Predicted effects of mutations in a minibinder against a Pontibacter DUF4440 protein

The binder covered a surface of the Pontibacter DUF4440 domain-containing protein where a helical stretch lies beside several strands, with aromatic and methionine side chains set among charged ones.

Target sequence: MKKLFLILLLATSVLYTSKAQQTAAPQADVASIEAITAAGLKIISGPKGQQRDMEAFKALFLPNAQMGGVFYKGDSSFVRLTTVENFADRNGPAYAEMGFYENQLALRIERFGKLATAFQTYETRMGSPTGKVEDRGVNTYQLVYDQGRWWIASLLFTPETATQPIPKKYLK

Starting binder sequence: MLEEIREYLKDPEKLEEFLRDYNGAVIIAFILKELGIDDIDEAKEKAKKLMKKFGRDPDDLYIR

The two are predicted to dock like this:
Amino acid sequence: MKKLFLILLLATSVLYTSKAQQTAAPQADVASIEAITAAGLKIISGPKGQQRDMEAFKALFLPNAQMGGVFYKGDSSFVRLTTVENFADRNGPAYAEMGFYENQLALRIERFGKLATAFQTYETRMGSPTGKVEDRGVNTYQLVYDQGRWWIASLLFTPETATQPIPKKYLK
Amino acid sequence: MLEEIREYLKDPEKLEEFLRDYNGAVIIAFILKELGIDDIDEAKEKAKKLMKKFGRDPDDLYIR
């Protein structure tokens, strides 16, 4: 009995500690441009029922960083801007409810010192990590290196459409 | 966040606003959980129909 109670206490402590420790981005996730752009996708991806660590997601971004996108209605377009906090608070739980996966297809980086831009081609799936692609598009990042790490200053994105297929040069 | 949305949507005017104005991931998540639809493709099609009913273009169903 005492050994069983100890095992339960250790298991409970590990779960609680793991959850609490996921409120900030690990240094490995912010050590390079490749890492920070992959970390954003990894954090929001996972099966139905898995809570997304949206505190870690927000920690990838500078304060007041801009998120948003360009979207299409037929041949027309519109811009939808949001805060990182609003995206995290709404999309995190929604992705956990459905199961959601976003994968990088390609990454292009232009860097000058502590300033960089990244152009990341993505694809998404709902419910399962395999099978039907729901959406493809491009994430564009403005990135700064500060305090020994990379930060996302801006993340704007736009989906592929039937009249604007992703050029082959952005698929590799 | 979904529980807060559930309480909010008990008001018919807020439900209409939700279907008109919220992003597609939140609408799909609501349909899956609150309406008992467990097939994602079915939930997505339901979302499009509800969006259109409330004057929103179903092509505006983006999960980002």
């Amino acid at each position: 009995m005492k050994k069983l109670f100890l095992i339960l206490l250790l298991a409970t402590s590990v779960l609680y500690t793991s959850k609490a420790q996921q409120t900030a981005a690990p240094q490995a996730d912010v050590a390079s441009i490749e890492a920070i752009t992959a970390a954003g996708l990894k954090i929001i991806s996972g099966p139905k029922g898995q809570q997304r660590d949206m505190e870690a997601f927000k920690a990838l971004f500078l304060p007041n960083a801009q998120m948003g996108g360009v979207f299409y209605k037929g041949d027309s377009s519109f811009v939808r801007l949001t805060t990182v906090e609003n995206f995290a608070d709404r999309n995190g739980p929604a992705y956990a409810e459905m199961g959601f996966y976003e994968n990088q297809l390609a990454l292009r980086i232009e860097r000058f010192g502590k300033l960089a831009t990244a152009f990341q081609t993505y694809e998404t799936r709902m419910g399962s990590p395999t099978g039907k692609v729901e959406d493809r598009g491009v994430n564009t990042y403005q990135l700064v290196y500060d305090q020994g790490r990379w930060w996302i200053a801006s993340l704007l994105f736009t989906p592929e459409t039937a009249t604007q297929p992703i050029p082959k040069k952005y698929l590799k | 966040m979904l529980e807060e949305i559930r309480e909010y949507l008990k008001d018919p005017e807020k439900l209409e606003e939700f279907l008109r104005d919220y992003n597609g991931a939140v609408i799909i998540a609501f349909i899956l959980k609150e309406l008992g639809i467990d097939d994602i493709d079915e939930a997505k099609e339901k979302a499009k129909k509800l969006m259109k009913k409330f004057g929103r273009d179903p092509d505006d169903l983006y999960i980002r």

The 64-residue binder laid its third helix along target residues Arg90 to Met98, while its C-terminal loop reached the strands. All structures and binding outcomes described here were computed, and none was measured. Each round mutated the running best and was compared with it. Below, residues numbered above 64 belong to the target, as does Lys48, and all others belong to the binder.

The first round combined K44R and R64D. Lys44, in the fourth helix, had packed against target Met126 and paired with Glu134. The terminal Arg64 had formed a salt bridge with Glu102, hydrogen-bonded to Asn139 and rested on Tyr122 and Phe157. The result was a large predicted loss, with no reliable placement of the binder. An aspartate facing Glu102 was a plausible cause, although K44R may have contributed.

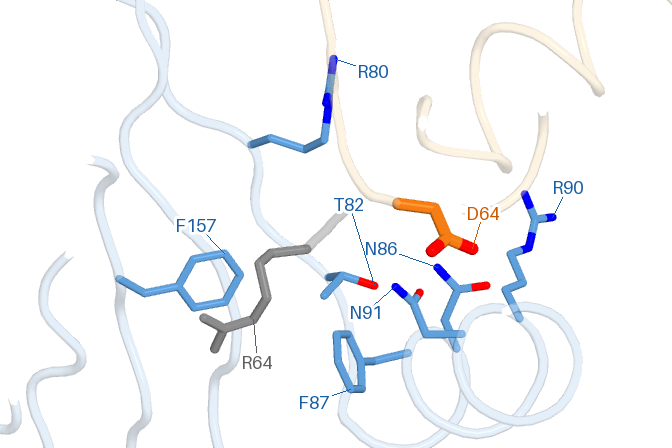
R64D overlaid on the earlier pose near target Arg80, Arg90 and Phe157, with the old side chain gray, the new one orange and target residues blue. Each close-up shows one of several predicted models, with close polar atoms joined by dashes; the description keeps to bonds found in a majority of the models.

Round two lengthened a fourth-helix residue that had only grazed target Lys132, through D41E. This was predicted to be tolerated but was not kept. Glu41 approached the similarly charged Glu134, offering no obvious benefit.

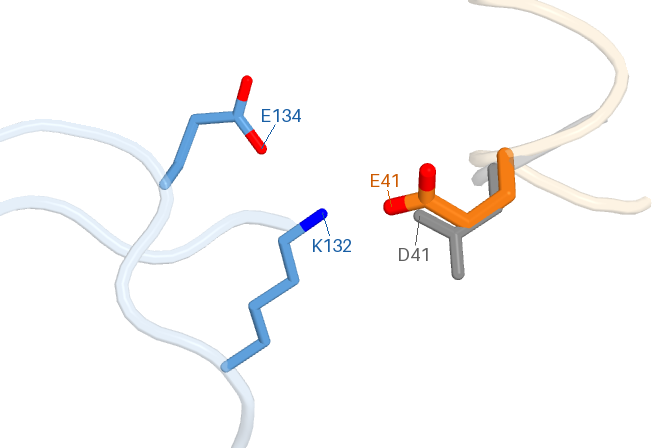
D41E with target Lys132 and Glu134.

In round three, L2F altered a first-helix contact with target Glu97, and I63L a loop residue that packed on Phe100 and Met126 and bonded to Tyr95 through its backbone. A predicted gain made this the running best. Both residues kept their partners, and Leu63 added a backbone hydrogen bond to Asn91. Leucine's different branching may have seated the loop better, though Phe2 could share the credit.

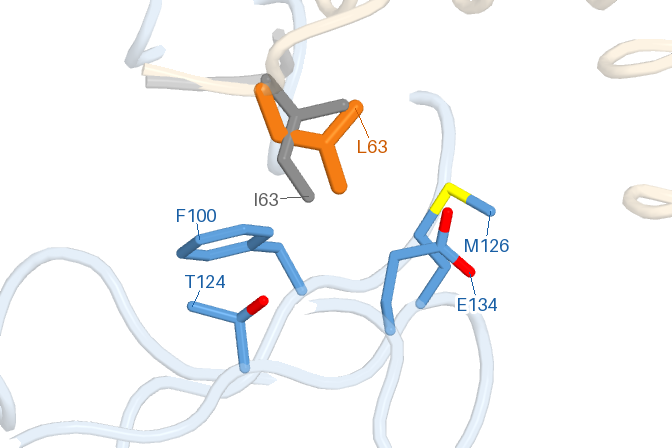
I63L with target Phe100, Thr124, Met126 and Glu134.

Round four brought D57E, L63M and R64L to the C-terminal loop, where Asp57 touched target Lys73, Leu63 lay on Phe100 and Met126, and Arg64 paired with Glu102. The combination was predicted to be severely damaging. Glu57 still touched Lys73, but Met63 left its hydrophobic partners, and Leu64 met Phe71 and Phe157 without arginine's polar bonds. The loop had probably lost its anchorage.

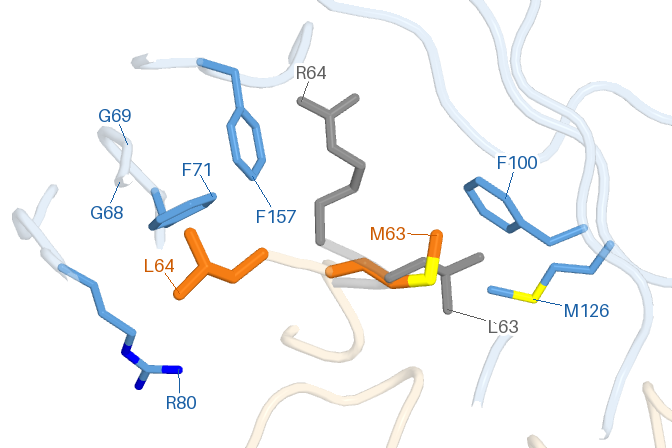
R64L and L63M with target Phe71, Phe100, Met126 and Phe157.

Round five paired A25V, at a third-helix contact with target Tyr95, with K44R, at the salt bridge to Glu134. A predicted loss followed. Val25 added contacts with Ala94 and Met98, but Arg44 left Met126 and Leu63 lost its bond to Tyr95. These losses may have outweighed the added packing.

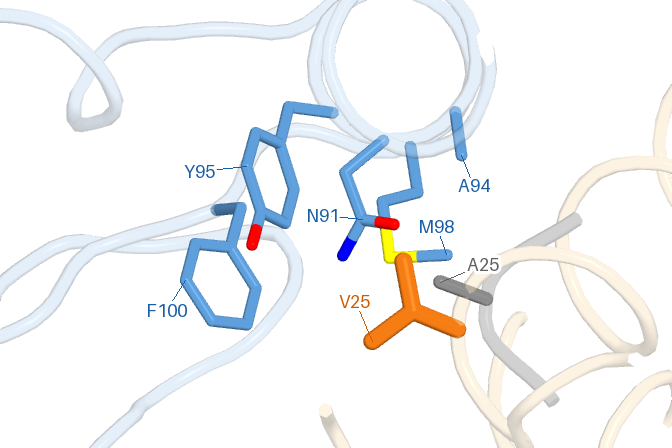
A25V with target Ala94, Tyr95, Met98 and Phe100.

For round six, L32H replaced a third-helix leucine lying on target Glu97 and Met98, while D57E revisited the Lys73 contact. Predicted binding was essentially unchanged, and the running best stood. His32 traded Met98 for hydrogen bonds to Lys48 and Glu97, and Glu57 lost steady contact, so the changes may have balanced.

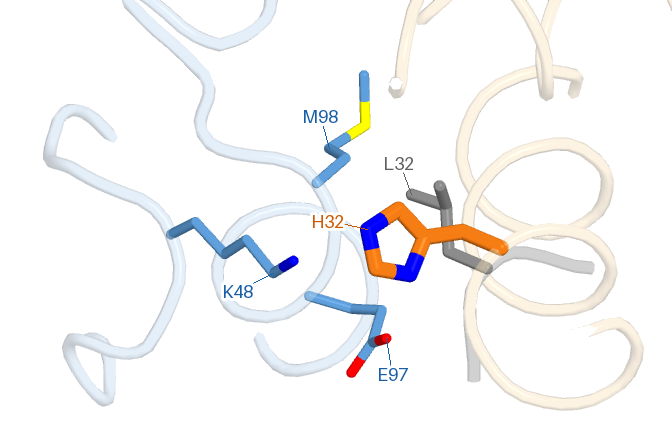
L32H with target Lys48, Glu97 and Met98.

Round seven changed the same two positions, by L32F and D57S, and added R64K at the Glu102 salt bridge. This was predicted to be damaging. Phe32 exchanged Met98 for Lys48, and Ser57 disengaged. Lys64 still bonded to Glu102 and Asn139 but left Phe100. Lysine may fill this site less well than arginine's flat guanidinium group, but its effect was not isolated.

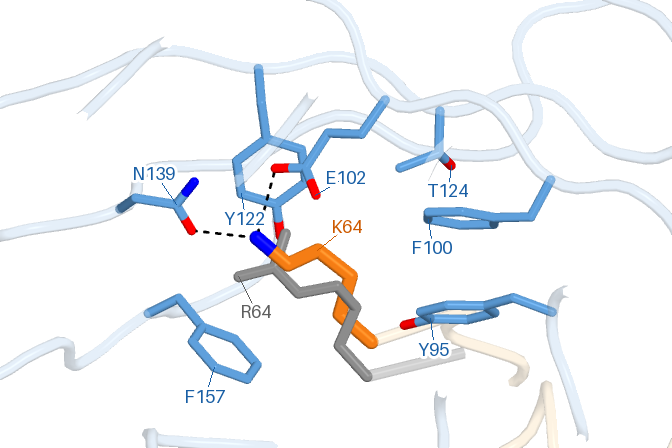
R64K with target Phe100, Glu102, Tyr122, Asn139 and Phe157.

Round eight tested A25I alone, at the alanine touching target Tyr95. It was predicted to be advantageous and entered the running best. Ile25 reached Met98 and Phe100 as well as Tyr95, apparently filling hydrophobic space that alanine had left empty.

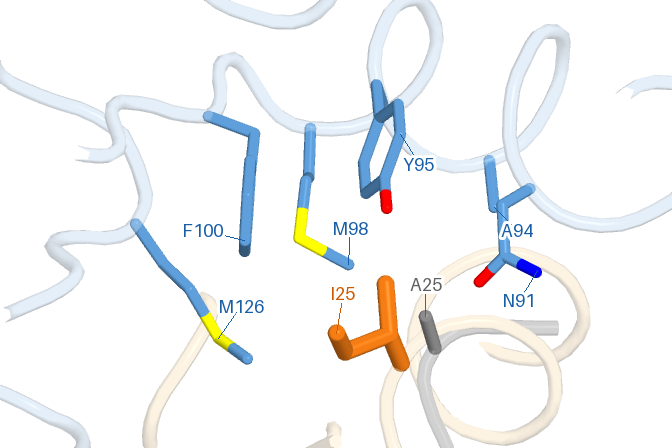
A25I with target Tyr95, Met98, Phe100 and Met126.

In round nine, I40F enlarged a fourth-helix residue resting on target Met126. The outcome was a predicted loss. Phe40 extended to Met98 and Glu134, while Leu63 lost contact with Met126, suggesting that the ring crowded a shared patch.

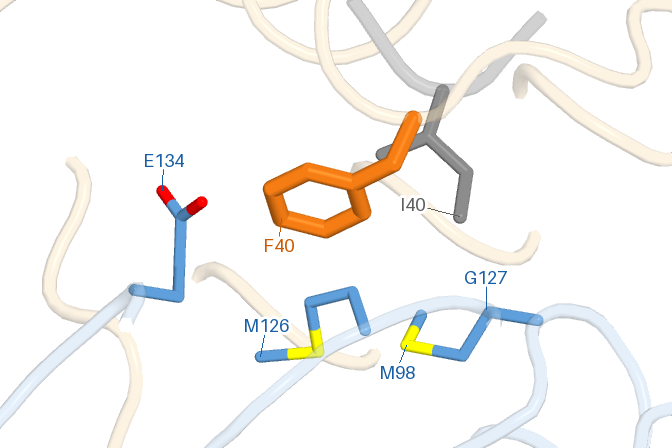
I40F with target Met98, Met126, Gly127 and Glu134.

Round ten added bulk to the third helix with V26W and A29I. Val26 had touched target Arg90 and Asn91, and Ala29 had faced Ala94 and Glu97. The predicted loss was large. Trp26 lay on Arg90 and Ala94 and Ile29 kept alanine's partners, but Tyr22 left Arg90 and Asn23 lost its hydrogen bond to Asn91. The closely apposed helices probably lacked room for one or both replacements.

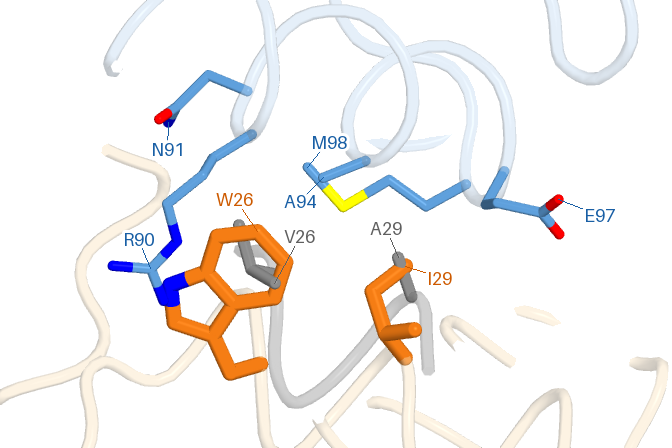
A29I and V26W with target Arg90, Asn91, Ala94 and Glu97.

Round eleven combined A29S, opposite target Ala94 and Glu97, with R64D, at the arginine held by Glu102, Asn139 and surrounding aromatics. Together they were predicted to be highly damaging. Ser29 preserved its contacts, whereas Asp64 abandoned the site and touched only Arg80, making charge reversal the likelier cause.

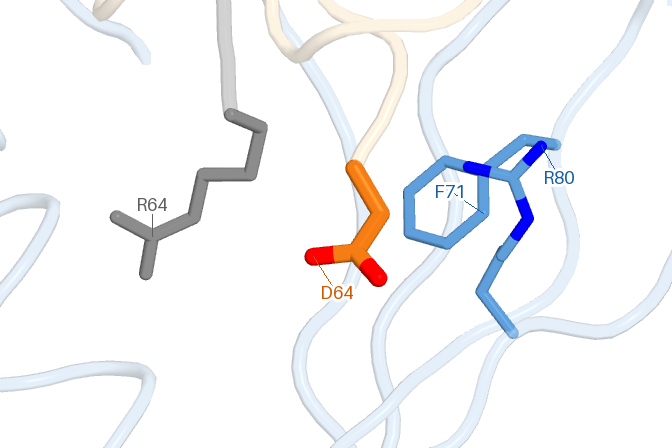
R64D with target Phe71 and Arg80, the old binder overlaid on the new pose.

In round twelve, M1R replaced the N-terminal residue packed on target Arg90 and Pro93, and D21T changed a second-helix residue that brushed Arg80 and Arg90. A large predicted loss ensued. Thr21 remained peripheral and Arg1 held no stable contact, perhaps because Arg90 repelled it.

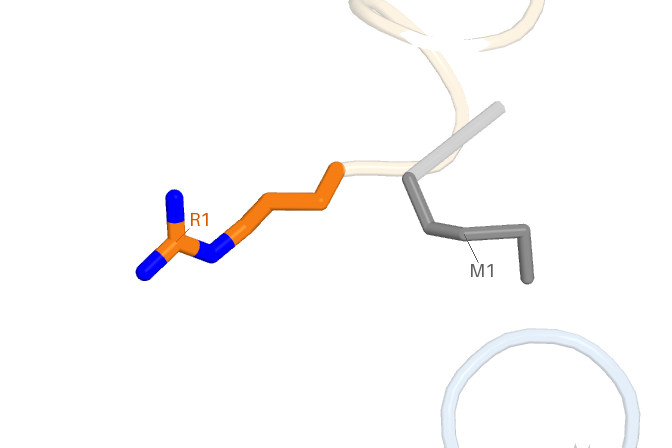
M1R with the old binder overlaid on the new pose and no target residue near enough to draw.

Round thirteen introduced F2L, K33D and R64S. Phe2 had covered target Pro93 and Glu97, Lys33 in the third helix had touched Glu97, and Arg64 had paired with Glu102. These mutations produced a steep predicted loss. Leu2 lost Pro93, Asp33 put negative charge beside Glu97, and Ser64 retained only Phe157. Each could have contributed.

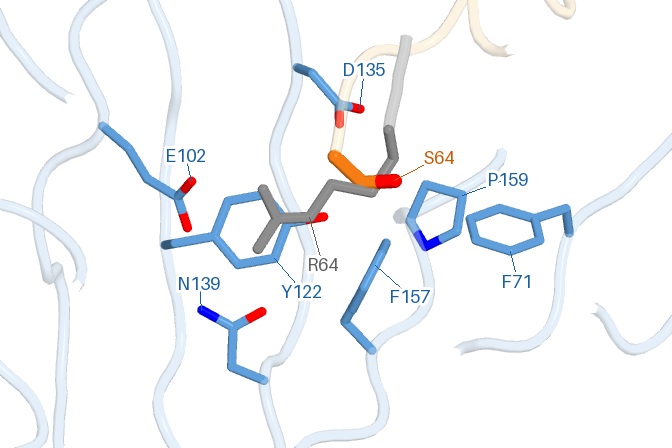
R64S with target Phe71, Glu102, Tyr122, Asn139 and Phe157.

Round fourteen comprised Y22W, K33H and K52E. Tyr22, in a loop, had packed on target Arg90, Lys33 had touched Glu97, and Lys52, in the fourth helix, had no lasting target contact. The trio gave a predicted gain and was carried forward. Trp22 stayed on Arg90, His33 hydrogen-bonded to Glu97, and Glu52 remained uninvolved. The new bond or the broader ring against arginine might explain the gain.

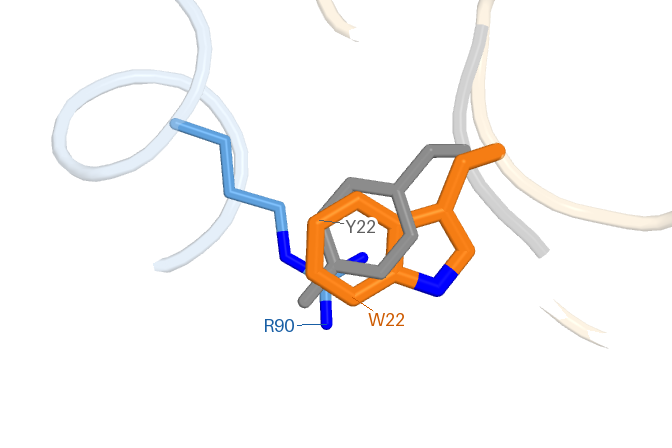
Y22W with target Arg90.

In round fifteen, D21E changed a residue whose backbone bonded to target Arg80, and L63N the leucine on Met126. The pair was predicted to be strongly damaging. Glu21 kept its bond, but Asn63 moved to Phe71 and Tyr72, while Tyr62 left Phe71 and Phe78. A polar residue at this hydrophobic contact probably rearranged the loop.

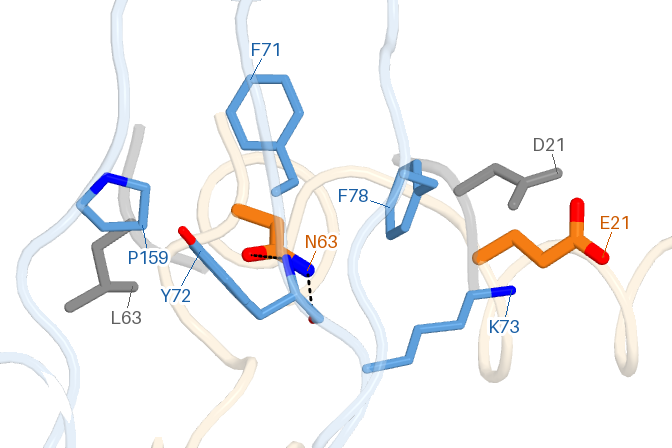
L63N and D21E with target Phe71, Tyr72, Lys73 and Phe78, the old binder overlaid on the new pose.

Round sixteen made the single mutation I25M, where isoleucine packed against target Tyr95, Met98 and Phe100. It brought a large predicted loss. Met25 kept these partners and also reached Asn91, Ala94 and Met126, so its contacts did not explain the result. A compact, branched side chain may fit better than a long, flexible one.

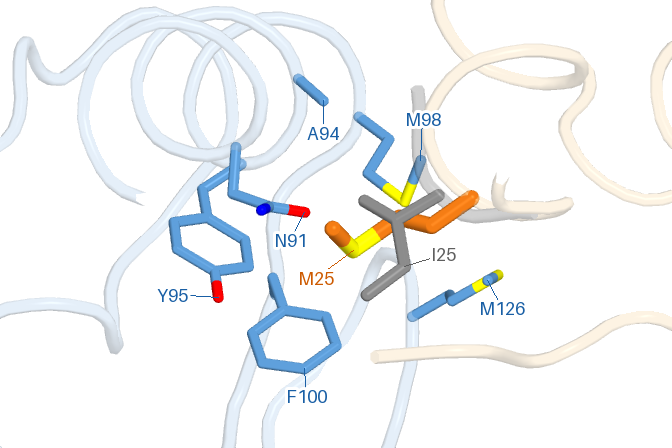
I25M with target Tyr95, Met98, Phe100 and Met126, the old binder overlaid on the new pose.

Round seventeen joined M1R and F2L, at residues covering target Arg90, Pro93 and Glu97, with D38L, at a loop salt bridge to Lys48. The predicted loss was severe, and the binder could not be placed with confidence. Weaker N-terminal packing and removal of the ion pair were both possible causes.

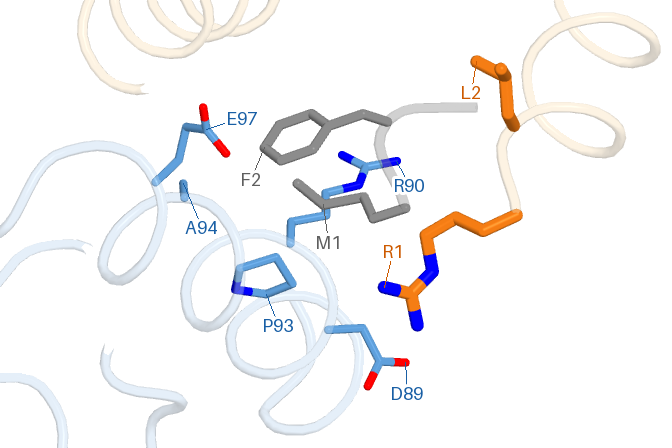
M1R and F2L overlaid on the earlier pose, with target Arg90, Pro93 and Glu97.

In round eighteen, F2G removed the ring on target Pro93 and Glu97, while Y62M replaced a loop tyrosine that packed on Phe71 and Phe78 and bonded to the Tyr72 backbone. This was predicted to be very damaging. Neither replacement held a steady contact and the binder shifted, probably because both ends had lost their grip.

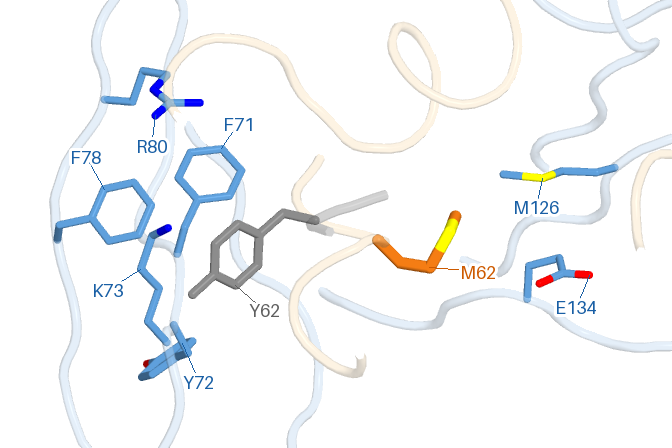
Y62M with target Phe71, Tyr72, Lys73 and Phe78.

The best design overall came from round fourteen and carried L2F, Y22W, A25I, K33H, K52E and I63L. It showed a large predicted gain over the start, with a confidently modelled interface.

Final binder sequence: MFEEIREYLKDPEKLEEFLRDWNGIVIIAFILHELGIDDIDEAKEKAKKLMEKFGRDPDDLYLR

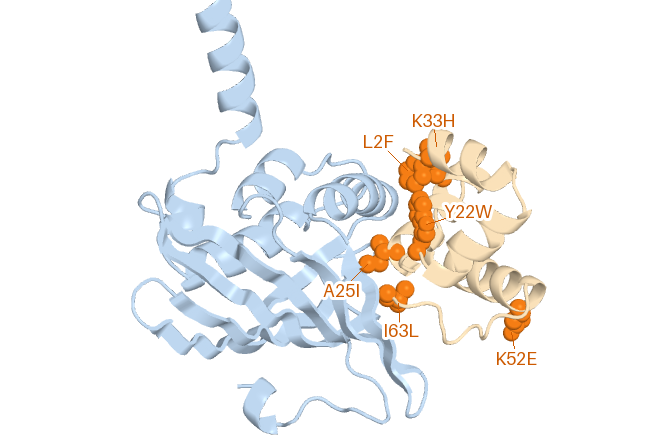
The final complex, with the target pale blue, the binder pale orange and side chains differing from the start as orange spheres.

For this target, the predictions favored well-fitted hydrophobic side chains on the Tyr95, Met98, Phe100 and Met126 patch, particularly isoleucine at binder positions 25 and 40, with leucine at 63. They also favored arginine at 64, pairing with Glu102 among aromatic rings, since every variant replacing it incurred a predicted loss. With less certainty, because these positions changed only in combination, they favored Met1, Phe2 and Trp22 over target Arg90 and Pro93, His33 beside Glu97, Tyr62 against Phe71 and Phe78, and modest side chains at 26 and 29. They argued against methionine at 25, phenylalanine at 40, a polar residue at 63, and like charges opposite Arg90, Glu97 or Glu102. Additional contacts helped the predictions only in some cases, and fit appeared to matter more than reach.